How can a small helical protein grip a surface that mixes aromatic and charged loop residues with a partly nonpolar helix? It must cover greasy side chains without stranding polar ones. The target here is a bacterial glutamine amidotransferase domain-containing protein, and the binder is a 73-residue minibinder. All structures and binding effects below are computed, not measured.

Target: MNDQPIKIAILDSVPKFHWRDDNNITDGEKFVSLLEPENINAKFDIFYVSEYEFPNNIESYDGYLLTGSPVSVHDDYDWIKMLSDFIGKANNKNKPIVGVCFGHQLIAKYFGGVVGNNEKGWMIGNFPLEIEINFPWMKKKVNTTDLYHFNKERVIKLPEGAISFASSEDYPYYAYTIGDNIVCLQGHPEQPKRAMYNFLEVTKAVLSEKDIEKANSCIGSGKSNSVVWAQWIMDFFGSHFPPKN

Starting binder, the first working design: MELEDFEITDSTTTEDVVKFFREFIDENKEFEENEEVVKKEFDELFEKNKDNNPKQLFLFATALYFVISASRR

Folding the sequences together gives this model.
């Protein structure tokens, strides 16, 4: 029996100067809390890439997860270019990669997709997602799920060869794969309802009263299947462990 | 002036945060065309959150900056 843990590097893309809400817990730490219960044989190390912290050796980790970020994939920060280059190298080594929110958009941009503004403005709340494909690694088979989201930009064109597997009427590329080693989702399984209200509180500065009411209603009445998505993330990493090459 | 230039510590006051963001807005080229509107948005945030602790105020002010920047793209 292989007793070696699955080693997952979490690449936290939130800038240092953007204080973490919810008791100063970083986004990387939120992912550890979300994922650790779903596979107790996993070990997580967090790298704060906005502070230029990257793993020294791609082969030291069995998989990589990119967090969200308040910055745009189009911003001119050197660490975004470094992160993109790192993801390219990890992909060349056939490492499993999960991208969430900012990570979902960055990976799409890196591989030739297009990230642009959502034509209806900020997308805040929760809505049912149709699960168009249940891949073999997805141990829990469902037809629909929900996730919290808040984003102004989205993937408007997938990279060549990418496969969309979760969508809604308003967002056709909510989750996608590239090859067998990349999985990305726009939503936030790691964010609680309280975080959604905190984001809305600040975003009110740029929303109409109608949009504020709609967002409050969506957050208040919505559900998030964060555990299902956490299980799928760990199923995905587990399906690549132990490494084949 | 960059956001990372501000070091928040246990001795930082809300007045320190307000002063920093006012200087940051004044120096930020992104807001030159709309500086008065942006200043008004930040002043409203500062007033609403004047009694919050400085870390919480800094969080909200930083988040407001990113929201405004995203909305102007």
């Amino acid at each position: 029996m292989n007793d070696q843990p699955i080693k997952i590097a979490i690449l936290d893309s939130v800038p240092k100067f953007h204080w973490r809400d919810d008791n100063n817990i970083t986004d990387g730490e939120k992912f550890v809390s979300l994922l650790e219960p779903e596979n107790i044989n996993a070990k997580f190390d967090i790298f704060y890439v906005s502070e230029y912290e990257f793993p020294n050796n791609i082969e030291s980790y069995d998989g990589y997860l990119l967090t969200g970020s308040p910055v745009s994939v189009h911003d001119d920060y050197d660490w975004i270019k470094m992160l993109s280059d790192f993801i390219g190298k990890a992909n060349n080594k056939n490492k499993p990669i999960v991208g969430v929110c900012f990570g979902h958009q960055l990976i799409a941009k890196y591989f030739g997709g297009v990230v642009g503004n959502n034509e209806k403005g900020w997308m805040i709340g929760n809505f049912p997602l149709e699960i168009e494909i249940n891949f073999p690694w997805m141990k829990k088979k469902v037809n629909t799920t929900d996730l919290y989201h808040f984003n102004k930009e989205r993937v408007i064109k997938l990279p060549e060869g990418a496969i969309s597997f979760a969508s809604s009427e308003d967002y056709p590329y909510y989750a996608y794969t590239i090859g067998d080693n990349i999985v990305c989702l726009q939503g936030h399984p790691e964010q609680p309802k309280r975080a959604m209200y905190n984001f809305l509180e600040v975003t009110k500065a740029v929303l109409s009263e109608k949009d504020i009411e709609k967002a409050n209603s969506c957050i208040g009445s919505g559900k998030s299947n964060s555990v299902v998505w956490a299980q799928w993330i760990m199923d995905f990493f587990g399906s690549h462990f132990p490494p084949k090459n | 002036m960059e956001l990372e230039d501000f070091e928040i510590t246990d001795s930082t006051t809300t007045e320190d945060v307000v002063k920093f963001f006012r200087e940051f807005i004044d120096e930020n080229k992104e807001f030159e065309e709309n500086e008065e509107v942006v200043k008004k948005e930040f002043d409203e945030l500062f007033e609403k959150n004047k009694d919050n602790n400085p870390k919480q105020l800094f969080l909200f002010a930083t988040a407001l900056y990113f929201v405004i920047s995203a909305s102007r793209r």

## Round 1

Q: What does L to I at position 3, in the binder's opening loop, do?

A: The rank is about the same. Both isomers lie against target F17, so either shape seems to serve. L3 stays.

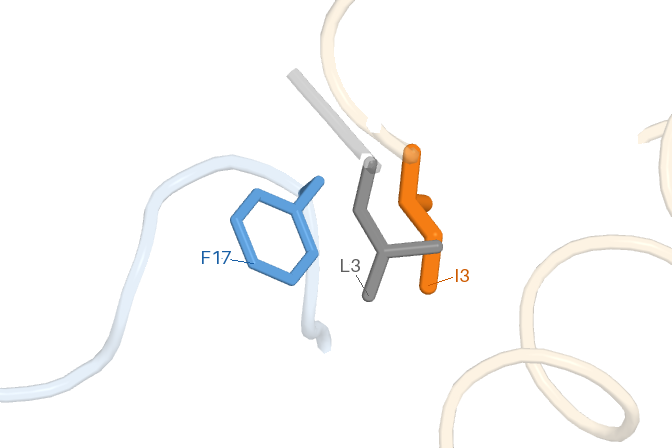
L to I at position 3 beside target F17, with the old side chain gray, the new orange and the target blue. In every panel, a dashed line is a polar contact in that particular model; the text goes by what most predictions agree on, which may be fewer bonds.

## Round 2

Q: How does L to M at position 59, in the third helix, fare?

A: Predicted affinity is essentially unchanged. Leucine contacts target H18 and W19, while the flexible methionine meets R20 instead, apparently an even trade. L59 stays.

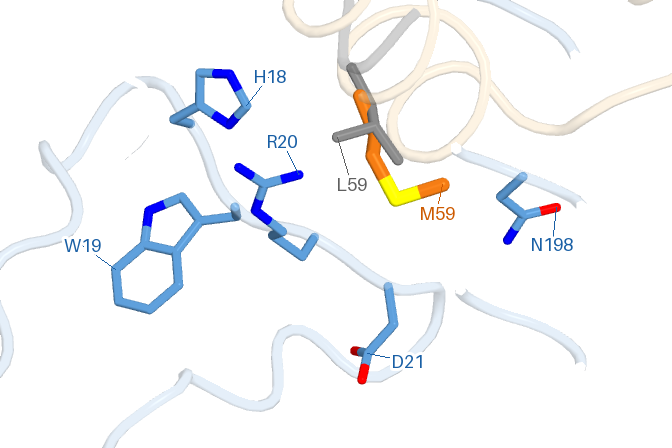
L to M at position 59, with target H18, W19, R20 and D21.

## Round 3

Q: What follows from E to D at position 41, in the second helix?

A: The design ranks about level. The shorter acid rests against target A205, which glutamate only grazes, but binder K48 now sits near the like-charged target K204. E41 stays.

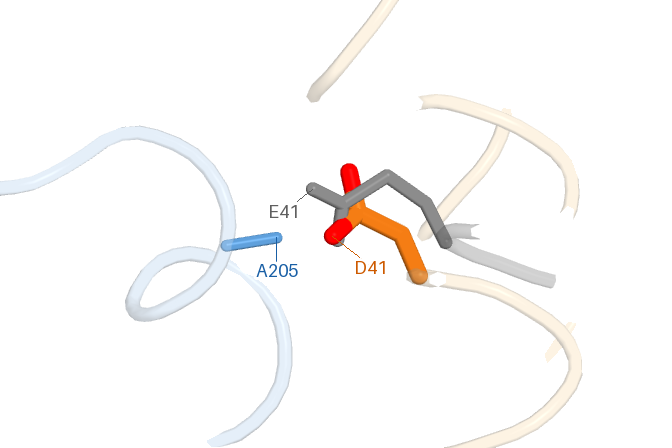
E to D at position 41, with target A205.

## Round 4

Q: What about R to D at position 73, the binder's last residue?

A: This is a poorer predicted binder. Arginine contacts target S72, forms a salt bridge with D75 and makes a backbone hydrogen bond with N117. Aspartate may repel D75, though the variant cannot be placed reliably. R73 stays.

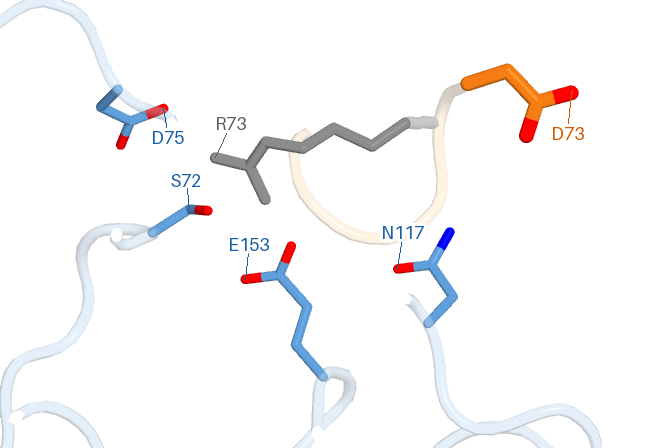
R to D at position 73, with target S72, D75, N117 and E153.

## Round 5

Q: How does E to I at position 4, in the opening loop, compare?

A: It ranks much the same. Glutamate lies against target F17, whereas isoleucine finds no lasting partner and the binder sits differently. That contact seems dispensable, but E4 stays.

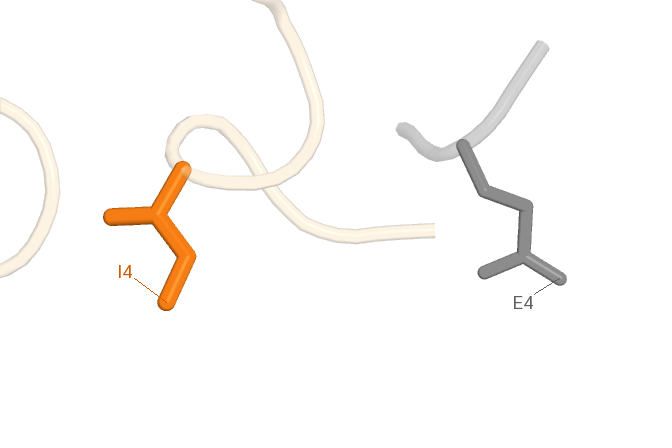
E to I at position 4, with the old binder overlaid on the new pose.

## Round 6

Q: What does V to K at position 37, in the second helix, do?

A: Predicted affinity hardly moves. Neither side chain holds a target contact, which probably explains the tolerance. Elsewhere, binder K55 meets target N24. V37 stays.

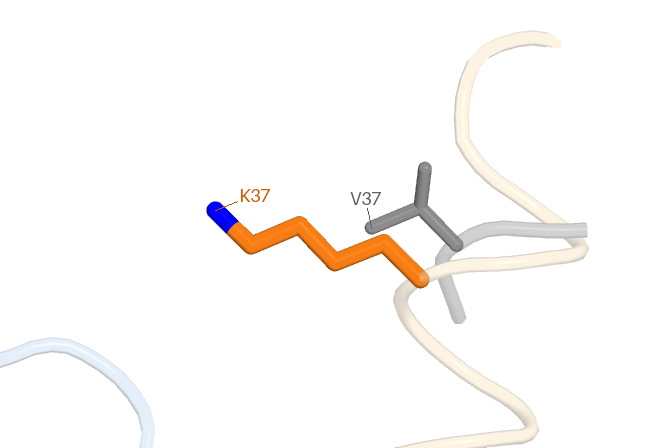
V to K at position 37, with no target residue near enough to draw.

## Round 7

Q: How does R to N at position 73 fare?

A: The design ranks about equal. In a changed pose, the small, neutral asparagine only brushes target N117 and K152. The salt bridge to D75 is gone, so it appears not to be essential. R73 stays.

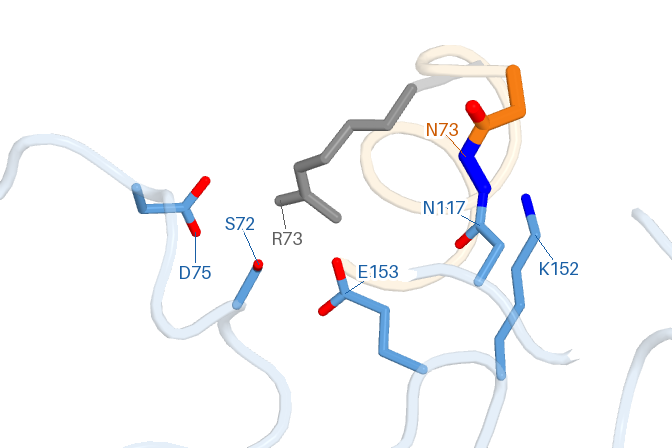
R to N at position 73, with target S72, D75, N117 and K152.

## Round 8

Q: What follows from K to R at position 55, in the third helix?

A: The variant ranks better. Neither basic residue holds a steady target contact, although binder L59 now reaches target D22. Any benefit may be indirect, and the contacts leave its cause unclear. R55 joins the working design.

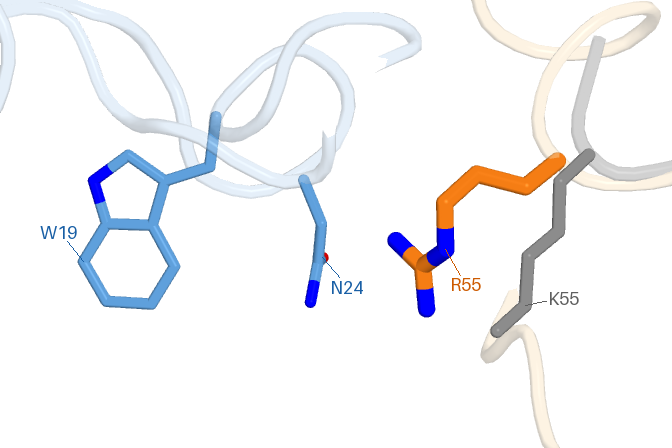
K to R at position 55, with target W19 and N24.

## Round 9

Q: What about R to Y at position 73?

A: This is expected to hurt. Tyrosine gives up arginine's contacts and only skims target K152, while binder K48 approaches the like-charged target K204. Since asparagine also loses the salt bridge, the ring's bulk may be the difficulty. R73 stays.

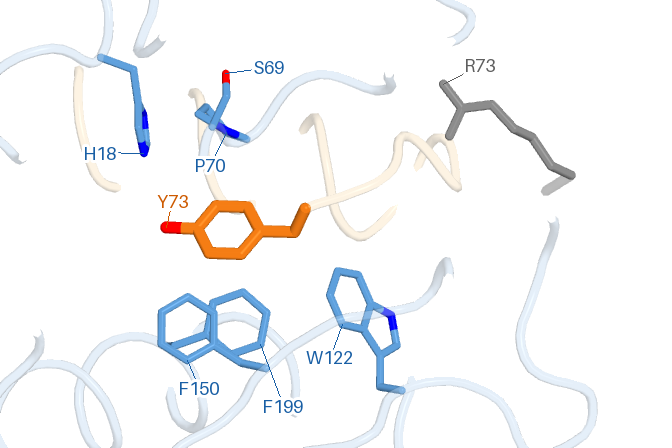
R to Y at position 73, with target H18, P70, W122 and F150, and the old binder overlaid on the new pose.

## Round 10

Q: How do Q to H at position 56 and V to R at position 67, both in the third helix, fare together?

A: The pair ranks far worse. Q56 only grazes target D22, while V67 nestles against W122, T203 and V206. The variant has no dependable pose. A long, charged arginine plausibly suits that largely nonpolar patch poorly, but the two effects cannot be separated. Both substitutions are dropped.

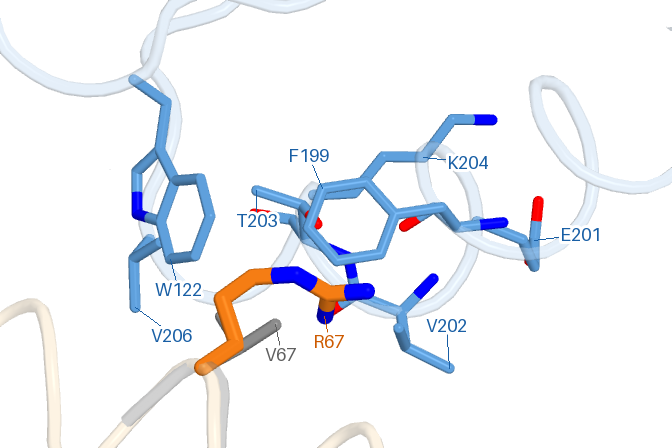
V to R at position 67, overlaid on the earlier pose, with target W122, V202, T203 and V206.

## Round 11

Q: How do Q to L at position 56 and S to E at position 71, both in the third helix, fare together?

A: Predicted affinity is much higher. Leucine settles against target D22, which glutamine scarcely reaches. Glutamate keeps serine's hydrogen bond to target W122 and its contact with V206. Closer packing or a charged hydrogen-bond acceptor could contribute, but neither is tested alone. Both enter the working design.

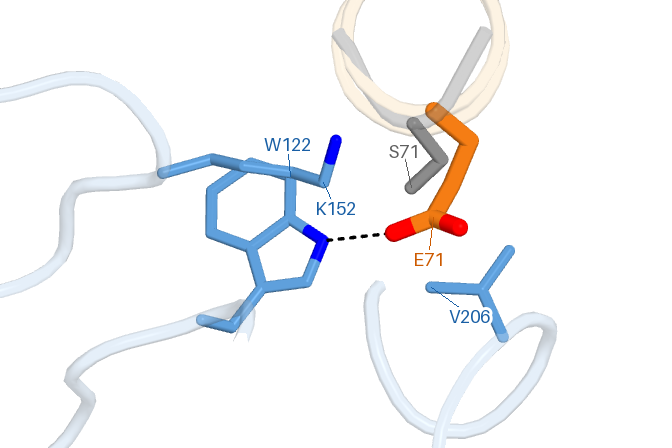
S to E at position 71, with target W122, K152 and V206.

## Round 12

Q: What comes of L to I at position 3 with A to Y at position 70, in the third helix?

A: This is expected to be a much weaker binder. L3 contacts target F17, and A70 fits against W122 and K152, with a backbone hydrogen bond to K152. The variant's placement is uncertain. Isoleucine was neutral in an earlier design, so crowding by tyrosine is the likelier, though unproven, cause. Neither is kept.

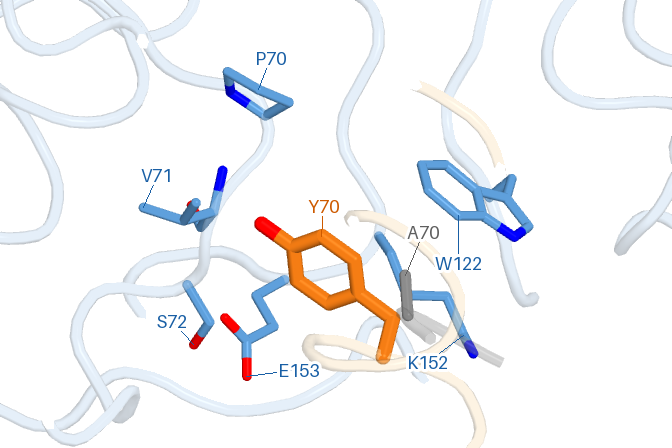
A to Y at position 70, with target P70, V71, W122 and K152.

## Round 13

Q: What does F to Y at position 58, in the third helix, do?

A: The design ranks far worse. Phenylalanine rests on target F17, and with tyrosine no trustworthy pose emerges. The added hydroxyl may lack room or a polar partner. F58 stays.

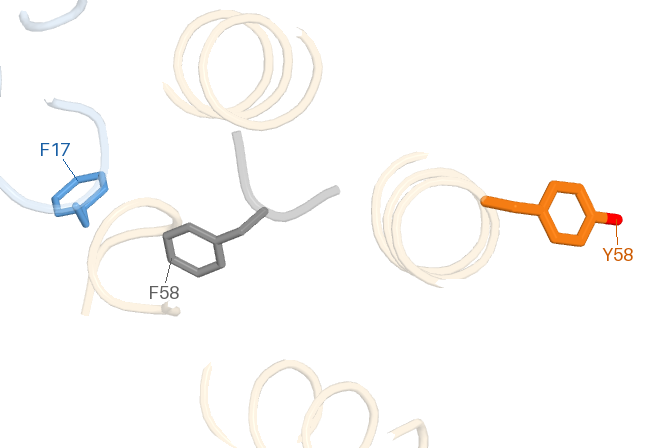
F to Y at position 58, overlaid on the earlier pose, with target F17.

## Round 14

Q: How does L to Y at position 59 compare?

A: It is a better predicted binder. Leucine now contacts target H18, D21 and D22, while tyrosine spans H18, R20 and D21. Binder V67 also gains target V202. Methionine reached R20 without benefit, so the broad, polar-tipped ring may be what suits this charged loop. Y59 joins the working design.

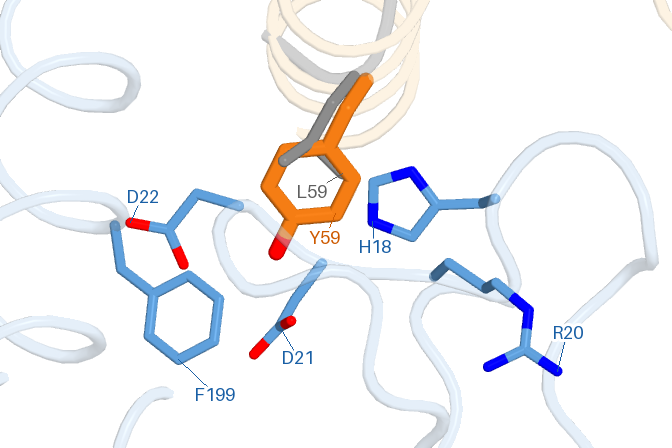
L to Y at position 59, with target H18, R20, D21 and D22.

## Round 15

Q: What comes of Y to P at position 59 with L to M at position 64, also in the third helix?

A: Predicted affinity is far lower. Y59 covers target H18, R20 and D21, and L64 touches V202, but the variant cannot be positioned with confidence. Proline removes the ring and may disrupt the helix, though methionine's share is unknown. Both are dropped.

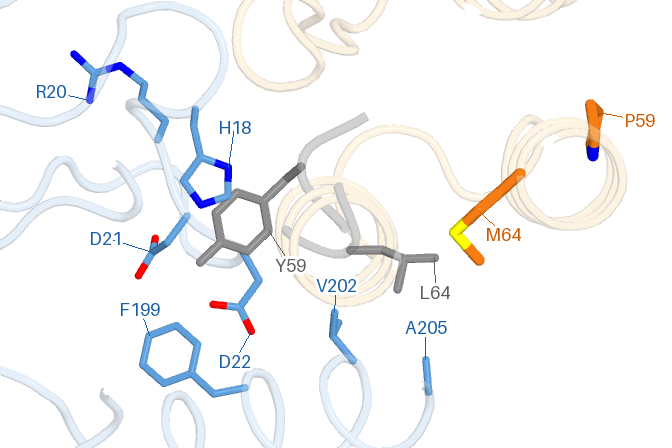
Y to P at position 59 and L to M at position 64, overlaid on the earlier pose, with target H18, R20, D21 and V202.

## Round 16

Q: What follows from T to N at position 62, in the third helix?

A: This is expected to hurt greatly. Threonine lies against target F17 and hydrogen-bonds to H18. Asparagine touches both but bonds to the F17 backbone instead, and binder F60 gains target V202. Losing threonine's methyl group or its H18 bond may outweigh these new contacts. T62 stays.

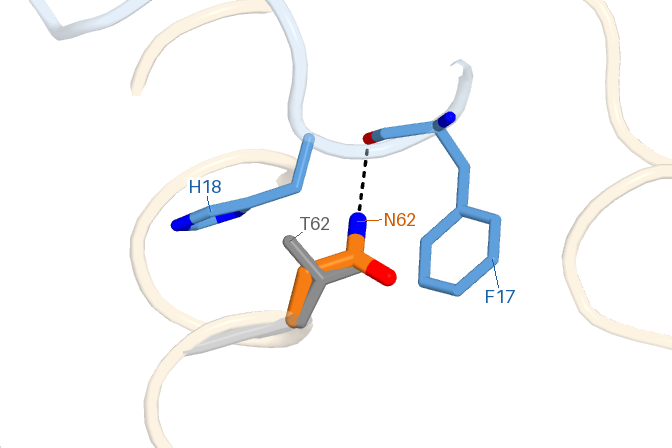
T to N at position 62, with target F17 and H18.

## What this target wants

The best design is the working design from round 14, carrying R55, L56, Y59 and E71. It ranks far better than the start, with a confidently predicted interface.

Final binder: MELEDFEITDSTTTEDVVKFFREFIDENKEFEENEEVVKKEFDELFEKNKDNNPRLLFYFATALYFVISAERR

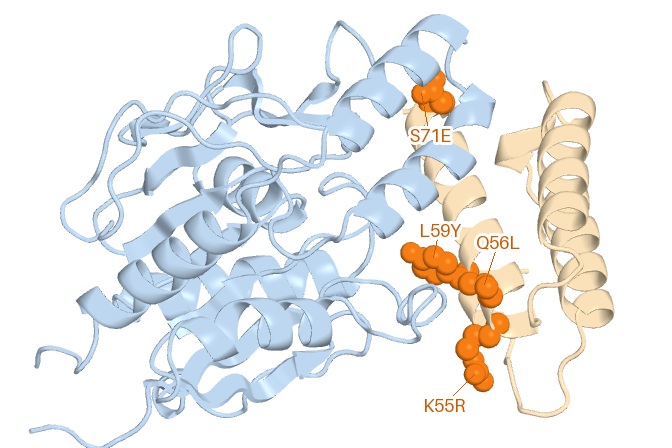
The final complex, with the target pale blue, the binder pale orange and the substituted side chains as orange spheres.

The predictions favor an interface carried by the binder's third helix. Around target F17 and H18, they favor phenylalanine at 58 and threonine at 62, alongside the untested F66. The charged target loop from R20 to D22 suits tyrosine at 59. Leucine at 56 is favored together with glutamate at 71, which hydrogen-bonds to target W122. Compact, nonpolar V67 and A70 also sit against W122, and arginine is preferred to lysine at 55.

The predictions disfavor tyrosine at 58, asparagine at 62, and aspartate or tyrosine at 73, where arginine or asparagine serves. Proline at 59, arginine at 67 and tyrosine at 70 also look risky, though each appears only in a pair.